The target is an acylphosphatase from an unclassified Pseudoclavibacter, possibly one domain of a larger protein. The site combines a helical surface, where acidic side chains sit near nonpolar ones, with neighbouring strands. The binder is a nanobody, numbered sequentially along its chain rather than by an antibody scheme. All structures and binding changes here are computed, and none has been checked by measurement.

Target sequence: MGRARQVGRARQVGKGCASHPTPTGVFPDFRLGKHNVAMRRVNVIVAGTVQGVGYRFTTAQEAQRLGVSGWVRNLHDGRVEAELEGEEHQVDALLAWMSKGPPYAEVTASRVSERTPKGTEGFRVVR

Starting nanobody: DVQLQASGGGSVQAGGSLRLSCVASQNIDSFMYMGWYRQVPGSQRERVALIVSDGTTYAGSVEGRFTISRDNAKNSIYLQMNNLKPEDSAVYYCRALGERVYWGQGTQVTVSS

Here is the predicted structure of the unmutated complex.
Amino acid sequence: MGRARQVGRARQVGKGCASHPTPTGVFPDFRLGKHNVAMRRVNVIVAGTVQGVGYRFTTAQEAQRLGVSGWVRNLHDGRVEAELEGEEHQVDALLAWMSKGPPYAEVTASRVSERTPKGTEGFRVVR
Amino acid sequence: DVQLQASGGGSVQAGGSLRLSCVASQNIDSFMYMGWYRQVPGSQRERVALIVSDGTTYAGSVEGRFTISRDNAKNSIYLQMNNLKPEDSAVYYCRALGERVYWGQGTQVTVSS
């Protein structure tokens, strides 16, 4: 699988989706501020030089910056696994970043799988 | 610079079939995923189908009727659209996620009653 340095421009105009009630959230008009009717969740596994280089920690920092929920962990075989949940543009941005990782990482392969959103809050580094 | 060229649109009667193609200017195995989106004038683009490492996903409105596939040797993905309905009429766009999001130019699909 390929790699990416950054997500291109995602134009999901959905500023704002407070933990607020939004009676009009059923309408698929992205002009409704901060709400988003649909969440996306993916599982991603990356291979290469991805352990021992700060990959999990920096992925978590980037997830927090982008507003993506989920988790990241090392696998016993040297790969890194994550689950990412958020709006499509947020998840795409994090995936694009993960294709490169921090300066000392080298991602040589990746595997992305769709998952059903779970309503996860926050982003954690797990064991 | 990545170029995605979508083709294969056209006009058909309801119940008919079309096959869209999207050719990338680089090896598509370097993308994290690819997919098809569509847009009706005045609306946002909506996801129709994705092809990821270990499977495919579809919008509920097209499941069972549309099939996304990939041919790495031709740097292409395809969308086979069967049992087309008037509500499938839209401009269809190829999308790839690599170092950023890449979009192809659209190809018009028109389904008449």
């Amino acid at each position: 699988m390929g790699r990416a340095r950054q997500v291109g421009r995602a134009r999901q105009v959905g500023k704002g989706c407070a933990s607020h009630p939004t009676p009009t959230g059923v309408f698929p008009d992205f002009r409704l501020g901060k709400h988003n009717v649909a969440m996306r969740r993916v599982n991603v596994i990356v291979a290469g030089t991805v352990q021992g280089v700060g990959y999990r920690f920096t992925t978590a920092q980037e997830a927090q910056r982008l507003g993506v929920s989920g988790w990241v962990r090392n696998l016993h075989d040297g790969r890194v696994e994550a689950e990412l949940e958020g709006e499509e543009h947020q998840v795409d941005a994090l995936l694009a970043w993960m294709s490169k990782g921090p300066p000392y990482a080298e991602v040589t392969a990746s595997r992305v799988s769709e998952r059903t959103p779970k309503g996860t809050e926050g982003f954690r580094v797990v064991r | 610079d990545v170029q995605l060229q979508a083709s294969g649109g056209g006009s058909v009667q309801a119940g008919g079939s079309l096959r869209l193609s999207c050719v990338a200017s680089q090896n598509i195995d370097s993308f994290m995923y690819m997919g098809w989106y569509r847009q009706v004038p005045g609306s946002q683009r909506e996801r129709v189908a994705l092809i990821v490492s270990d499977g495919t996903t579809y919008a509920g409105s097209v499941e069972g009727r549309f099939t996304i596939s990939r041919d790495n040797a031709k740097n292409s993905i395809y969308l086979q659209m069967n049992n087309l309905k008037p509500e499938d009429s839209a401009v269809y766009y190829c999308r790839a996620l690599g170092e950023r999001v890449y979009w192809g130019q659209g190809t018009q699909v028109t389904v008449s009653s």

The target's helical surface includes E88, D92, L95, A96, S99 and K100, while its strands supply R40 and the stretch from S110 to E114, followed by R115 in a loop. In the starting model, the binder's CDR2 lies along that stretch, Y33 in CDR1 and R95 and L97 in CDR3 meet the target's D92, and framework Y37 hydrogen-bonds to the target's E88. Every substitution is in the binder, and each trial is compared with the template, the best design so far.

Trial 1 combines S53G and R100G, and predicted binding is weaker. The variant has no reliable placement on the target. In the template, binder S53 rests against the target's R111 and hydrogen-bonds to the backbone of its V112, while binder R100 has no steady contact. Glycine removes the hydroxyl and frees the backbone, which may loosen this strand pairing, though the substitutions are not separated.

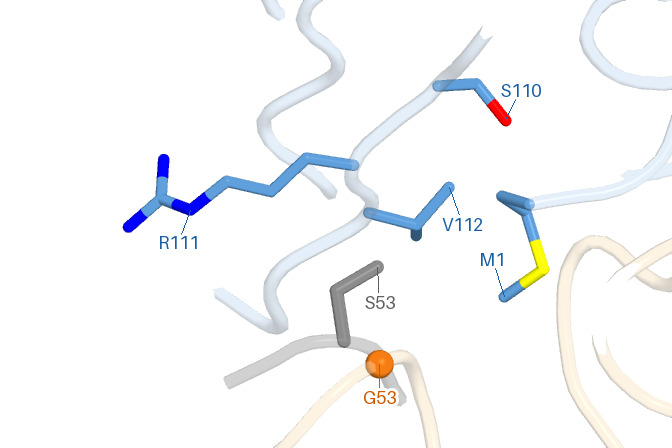
S53G laid onto the template's pose near target S110, R111 and V112, with the old side chain gray, the new one orange and target residues blue. These views use one predicted model apiece and draw its polar contacts as dashes; the discussion ignores those that don't recur across predictions.

Trial 2 makes F31L, R100N and V101Q, and the predicted effect is negative. Binder F31 and R100 have no steady partners, and V101 only grazes the target's D92. The variant cannot be positioned with confidence, and such sparse contacts do not explain why.

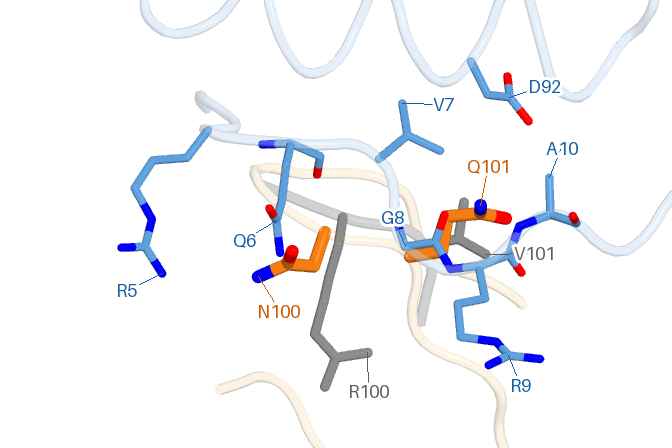
V101Q and R100N overlaid on the template's pose, with target R5 to A10 and D92.

With S53I, D54E and G98N in trial 3, the modelled interaction gets weaker and its geometry becomes uncertain. Binder D54 starts with a salt bridge to the target's R111 and a hydrogen bond to its S113. Glutamate keeps the charge but carries it farther out, while isoleucine replaces the neighbouring hydroxyl with branched bulk. Either could disturb CDR2, and asparagine could also constrain CDR3 where binder G98 skims the target's A96 and S99.

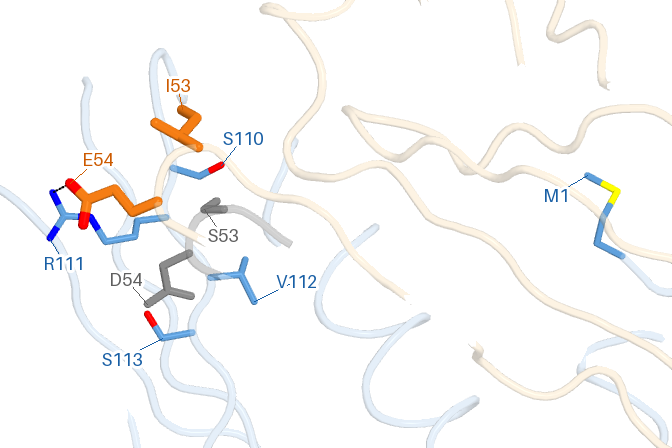
D54E and S53I beside target S110 to S113.

Trial 4, D54S with L97E, is predicted to be damaging, and no dependable binding mode emerges. Serine cannot replace the binder's salt bridge to target R111. Binder L97 lies against the target's D92 and L95, so glutamate there would put an acid beside another acid and a nonpolar side chain, a plausible further cost.

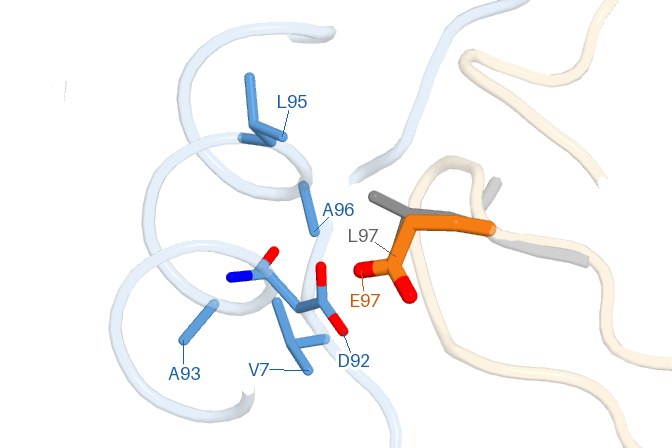
L97E superimposed on the template's pose, near target D92, L95 and A96.

Trial 5 introduces Y33K, D54G and G98A, and predicted binding is weaker, with the complex left ill-defined. Binder Y33 both covers and hydrogen-bonds to the target's D92. Lysine offers a complementary charge but lacks the flat ring, and glycine at binder position 54 gives up the side chain that reaches target R111. The share of each substitution is unknown.

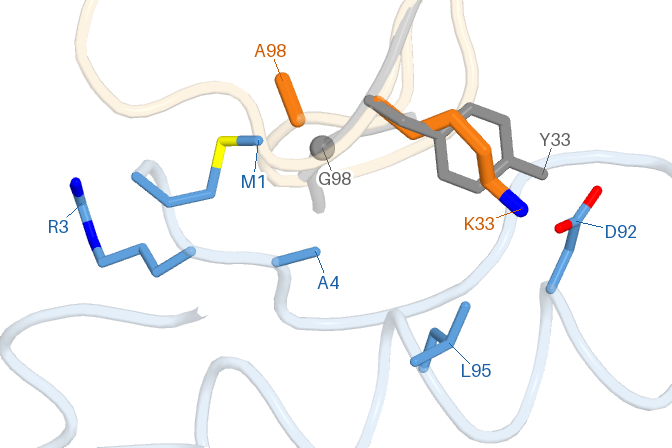
Y33K and G98A laid onto the template's pose, with target D92, L95 and the N-terminal residues M1, R3 and A4.

For D29V and V101N in trial 6, the predicted effect is negative, and the nanobody finds no convincing position. Binder D29 has no steady target contact and V101 only brushes the target's D92, so the contacts offer little explanation.

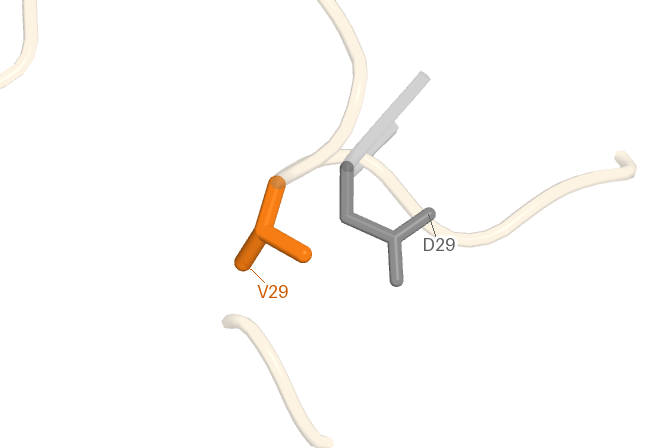
D29V, with no target residue close enough to be drawn.

Trial 7 brings together S30F, D54L and G98R, and the modelled interaction gets weaker. Binder S30 has no regular partner, but leucine at position 54 cannot make the polar links to target R111 and S113, and arginine adds a long side chain close to target A96 and S99. With no trustworthy model of this complex, these remain possible causes.

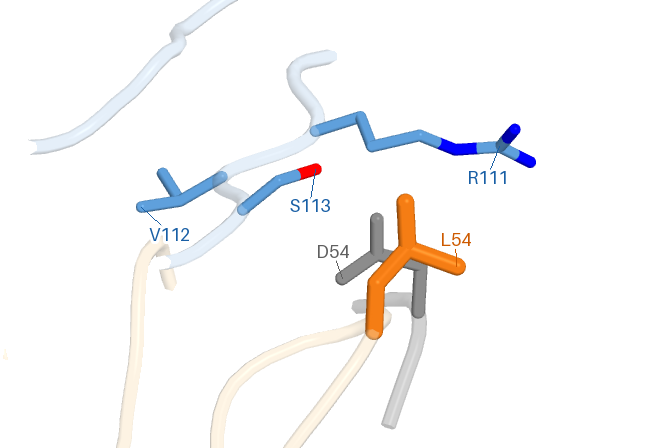
D54L next to target R111, V112 and S113.

Trial 8 pairs T56P with E99K, and predicted binding is much stronger. Binder E99 only grazes the target's A96 and K100, whereas the new lysine settles against that K100. Both are positive, so the contact presumably relies on their hydrocarbon stems or backbone. Binder position 56 has no steady contact before or after, although proline may stiffen CDR2. Elsewhere, binder D54 gains a salt bridge to target R115, and binder R47 loses its bridge to target E114. Neither substitution can take the credit alone, and both pass into the new template.

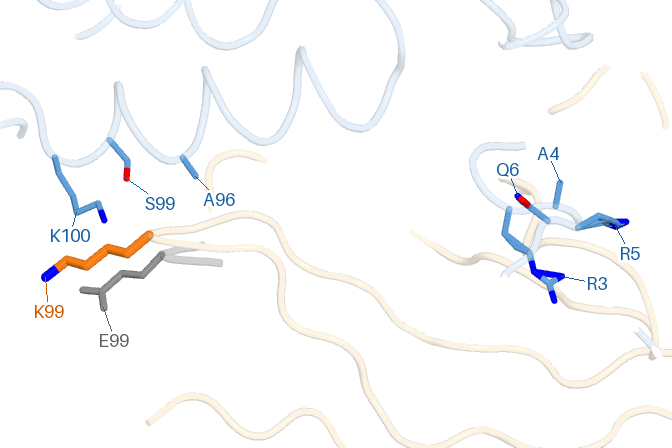
E99K with target A96, S99, K100 and R3 to Q6.

In trial 9, D54L and R100M are predicted to be severely damaging, and the binding mode is no longer clear. Binder D54 now lies against the target's S113 and pairs with its R115, a charge pairing that leucine cannot make. Binder R100 has only a glancing contact with target A96, making position 54 the likelier cause.

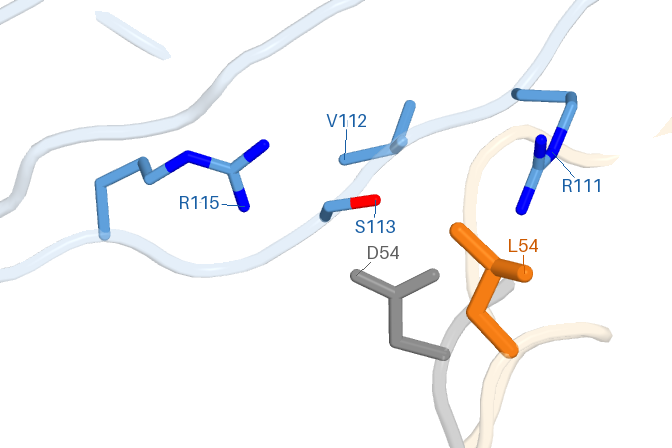
D54L overlaid on the template's pose, beside target R111, V112, S113 and R115.

Trial 10 makes V52L, L97V and R100G, and the predicted effect is positive. The longer leucine at binder position 52 keeps the contacts with target V112 and E114 and adds S113, suggesting a fuller fit along the strand. Valine at binder position 97 stays against target D92 but lets go of target L95, which binder Y33 now reaches. Glycine at binder position 100 grazes target A96 much as arginine does. All three are carried forward, including R100G, which also appears in the unsuccessful trial 1.

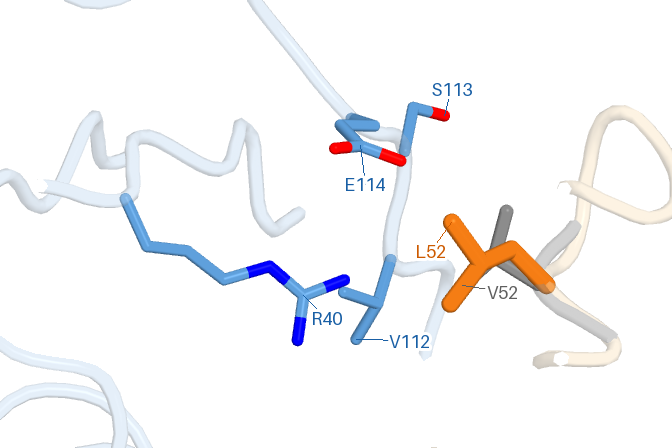
V52L among target R40, V112, S113 and E114.

With D54N and V101G in trial 11, predicted binding is much weaker. The asparagine still meets the target's S113, as the aspartate does in this template. Binder V101 now rests on target D92, and glycine loses that contact, only brushing target A96. The nanobody shifts: its Y33 loses the hydrogen bond to target R40 and the packing against D92, and its Y37 no longer lies snugly against target E88. The valine may therefore brace this side of the interface, though the lost charge at position 54 could also matter.

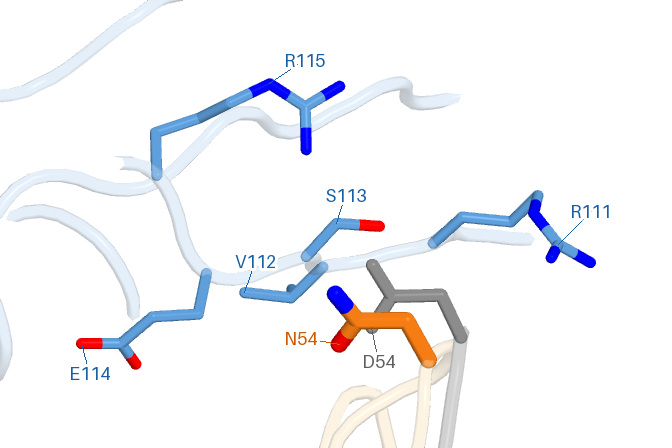
D54N alongside target R111 to R115.

Trial 12 combines F31G with D54N, and the modelled interaction gets far weaker, leaving no credible arrangement of the complex. In the template, binder F31 only skims target S110 and D54 lies against target S113. Removing the ring may unsettle CDR1, and neutralising the acid may reduce attraction to the target's nearby arginines, but the direct contacts hardly explain so large a change.

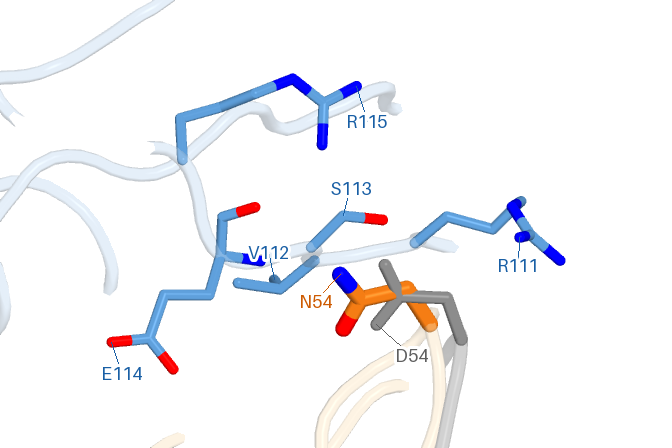
D54N laid onto the template's pose, near target R111 to R115.

For L52S and V97L in trial 13, the predicted effect is strongly negative. Serine at binder position 52 hydrogen-bonds to the backbone of target V112 but gives up the leucine's packing along V112 to E114. The restored binder L97 regains target L95. The nanobody shifts, its Y33 loses its packing against target D92 and L95, and its S53 comes away from target R111. New salt bridges, from binder D54 to target R111 and binder R95 to target E88, do not compensate, suggesting that close packing matters more here than extra charge pairs.

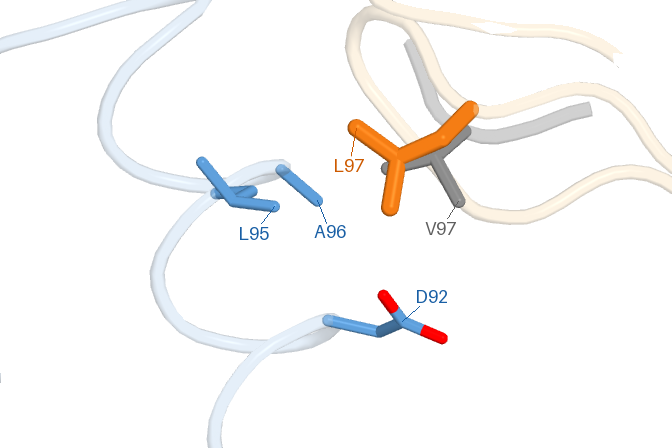
V97L facing target D92, L95 and A96.

Trial 14 makes F31H, D54N and G100F, and predicted binding is far weaker, with no settled position for the nanobody. Binder F31 and G100 make only marginal contacts, with target S110 and A96 respectively, and D54 again loses its charge beside target S113. Asparagine at position 54 is shared with trials 11 and 12, which casts suspicion on it without isolating it.

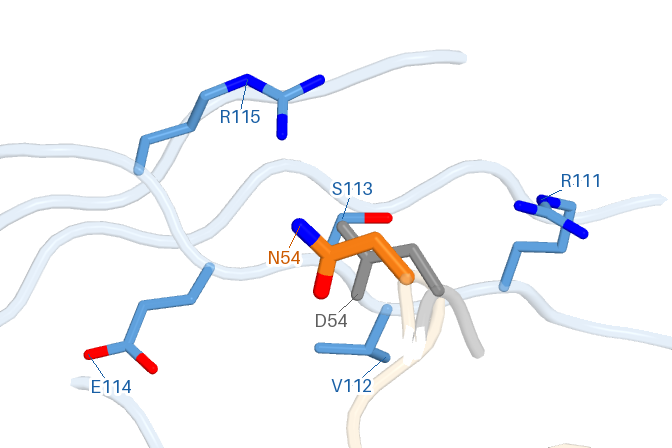
D54N superimposed on the template's pose, with target R111 to R115.

Trial 15, with T57N, V97F and V101Y, is predicted to be highly damaging. Binder T57 rests on target E114, and both binder valines sit against target D92. Aromatic rings may be too bulky for that shared space, although the variant's placement is too uncertain to show a clash.

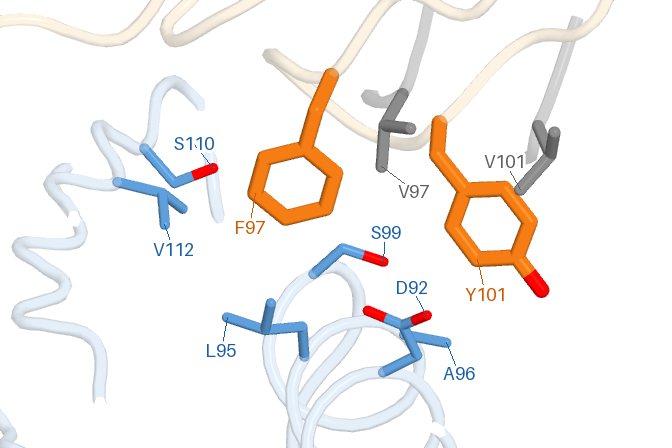
V97F and V101Y near target D92, L95, A96 and S99.

In trial 16, Y33L and D54E make the modelled interaction weaker. Binder Y33 hydrogen-bonds to target R40 and D92 and covers D92 and L95, whereas leucine makes only light contact with the latter pair. The glutamate keeps the contact with target S113. Binder R95 gains packing against target D92, and V97 against target L95 and A96, but binder R47 loses its salt bridge to target E88 and L52 leaves target V112. Losing the tyrosine is the most visible cost.

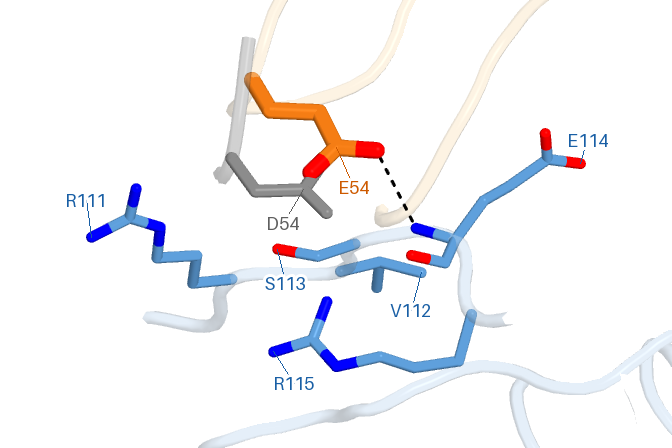
D54E beside target R111 to R115.

Trial 17 pairs L52I with S53L, and predicted binding is much weaker. Isoleucine at binder position 52 keeps target V112 and S113 but no longer reaches E114. Leucine at binder position 53 has no steady contact, losing the packing against target R111 and the hydrogen bonding to V112, including the backbone-to-backbone link. Together with trials 1 and 3, this suggests that serine's small size and hydroxyl help hold the strand pairing.

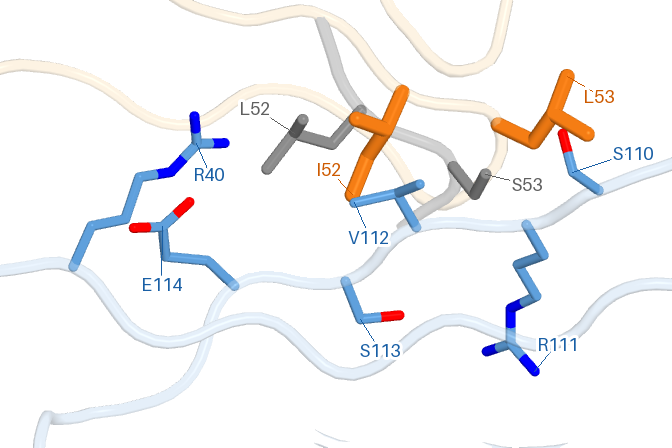
L52I and S53L along target S110 to E114, with R40 also drawn.

Trial 18 makes Y33F and L50F, and the predicted effect is strongly negative. Phenylalanine at binder position 33 lies against target R40 and L95, but without the hydroxyl it cannot hydrogen-bond to R40 or D92, and the packing against D92 goes too. At binder position 50, the light contact with target R40 merely extends to E88, while binder V97 gains target A96. The missing hydroxyl is a plausible cause, though the added bulk at position 50 may contribute.

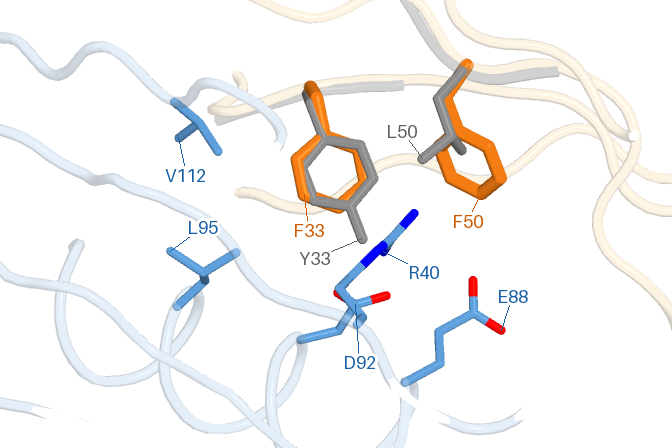
Y33F and L50F with the template laid onto the new pose, near target R40, E88, D92, L95 and V112.

The best design overall comes from trial 10 and carries V52L, T56P, L97V, E99K and R100G. Its interface is confidently modelled, and its predicted binding is much stronger than that of the starting nanobody.

Final nanobody: DVQLQASGGGSVQAGGSLRLSCVASQNIDSFMYMGWYRQVPGSQRERVALILSDGPTYAGSVEGRFTISRDNAKNSIYLQMNNLKPEDSAVYYCRAVGKGVYWGQGTQVTVSS

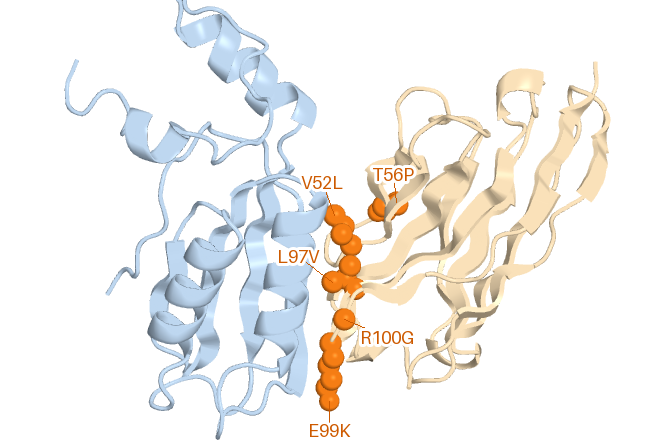
The whole final complex, with the target pale blue, the binder pale orange and side chains that differ from the start shown as orange spheres.

Along the target's R111 to E114 strand, the predictions favor a binder with leucine at position 52 for nonpolar coverage, serine at 53 for pairing with the backbone of target V112, and aspartate at 54. Every variant replacing that aspartate fares worse, though always with other substitutions present.

Around the target's D92, they favor tyrosine at binder position 33, whose hydroxyl links target R40 and D92, and compact valines at 97 and 101. Lysine at binder position 99, with proline at 56, suits the model, and the backbone of binder G98 and K99 hydrogen-bonds to target S99. Binder M32 covers a largely nonpolar patch including target L95, M98 and V112, binder R95 pairs with target D92, and binder Y37 and R47 hold target E88, although none of these four is varied.

The predictions argue against shrinking binder position 52, changing the serine at 53, removing the tyrosine hydroxyl at 33, or placing an acid at 97 or aromatic rings at 97 and 101. They favor preserving the close fit to both strand and helix over adding salt bridges at its expense.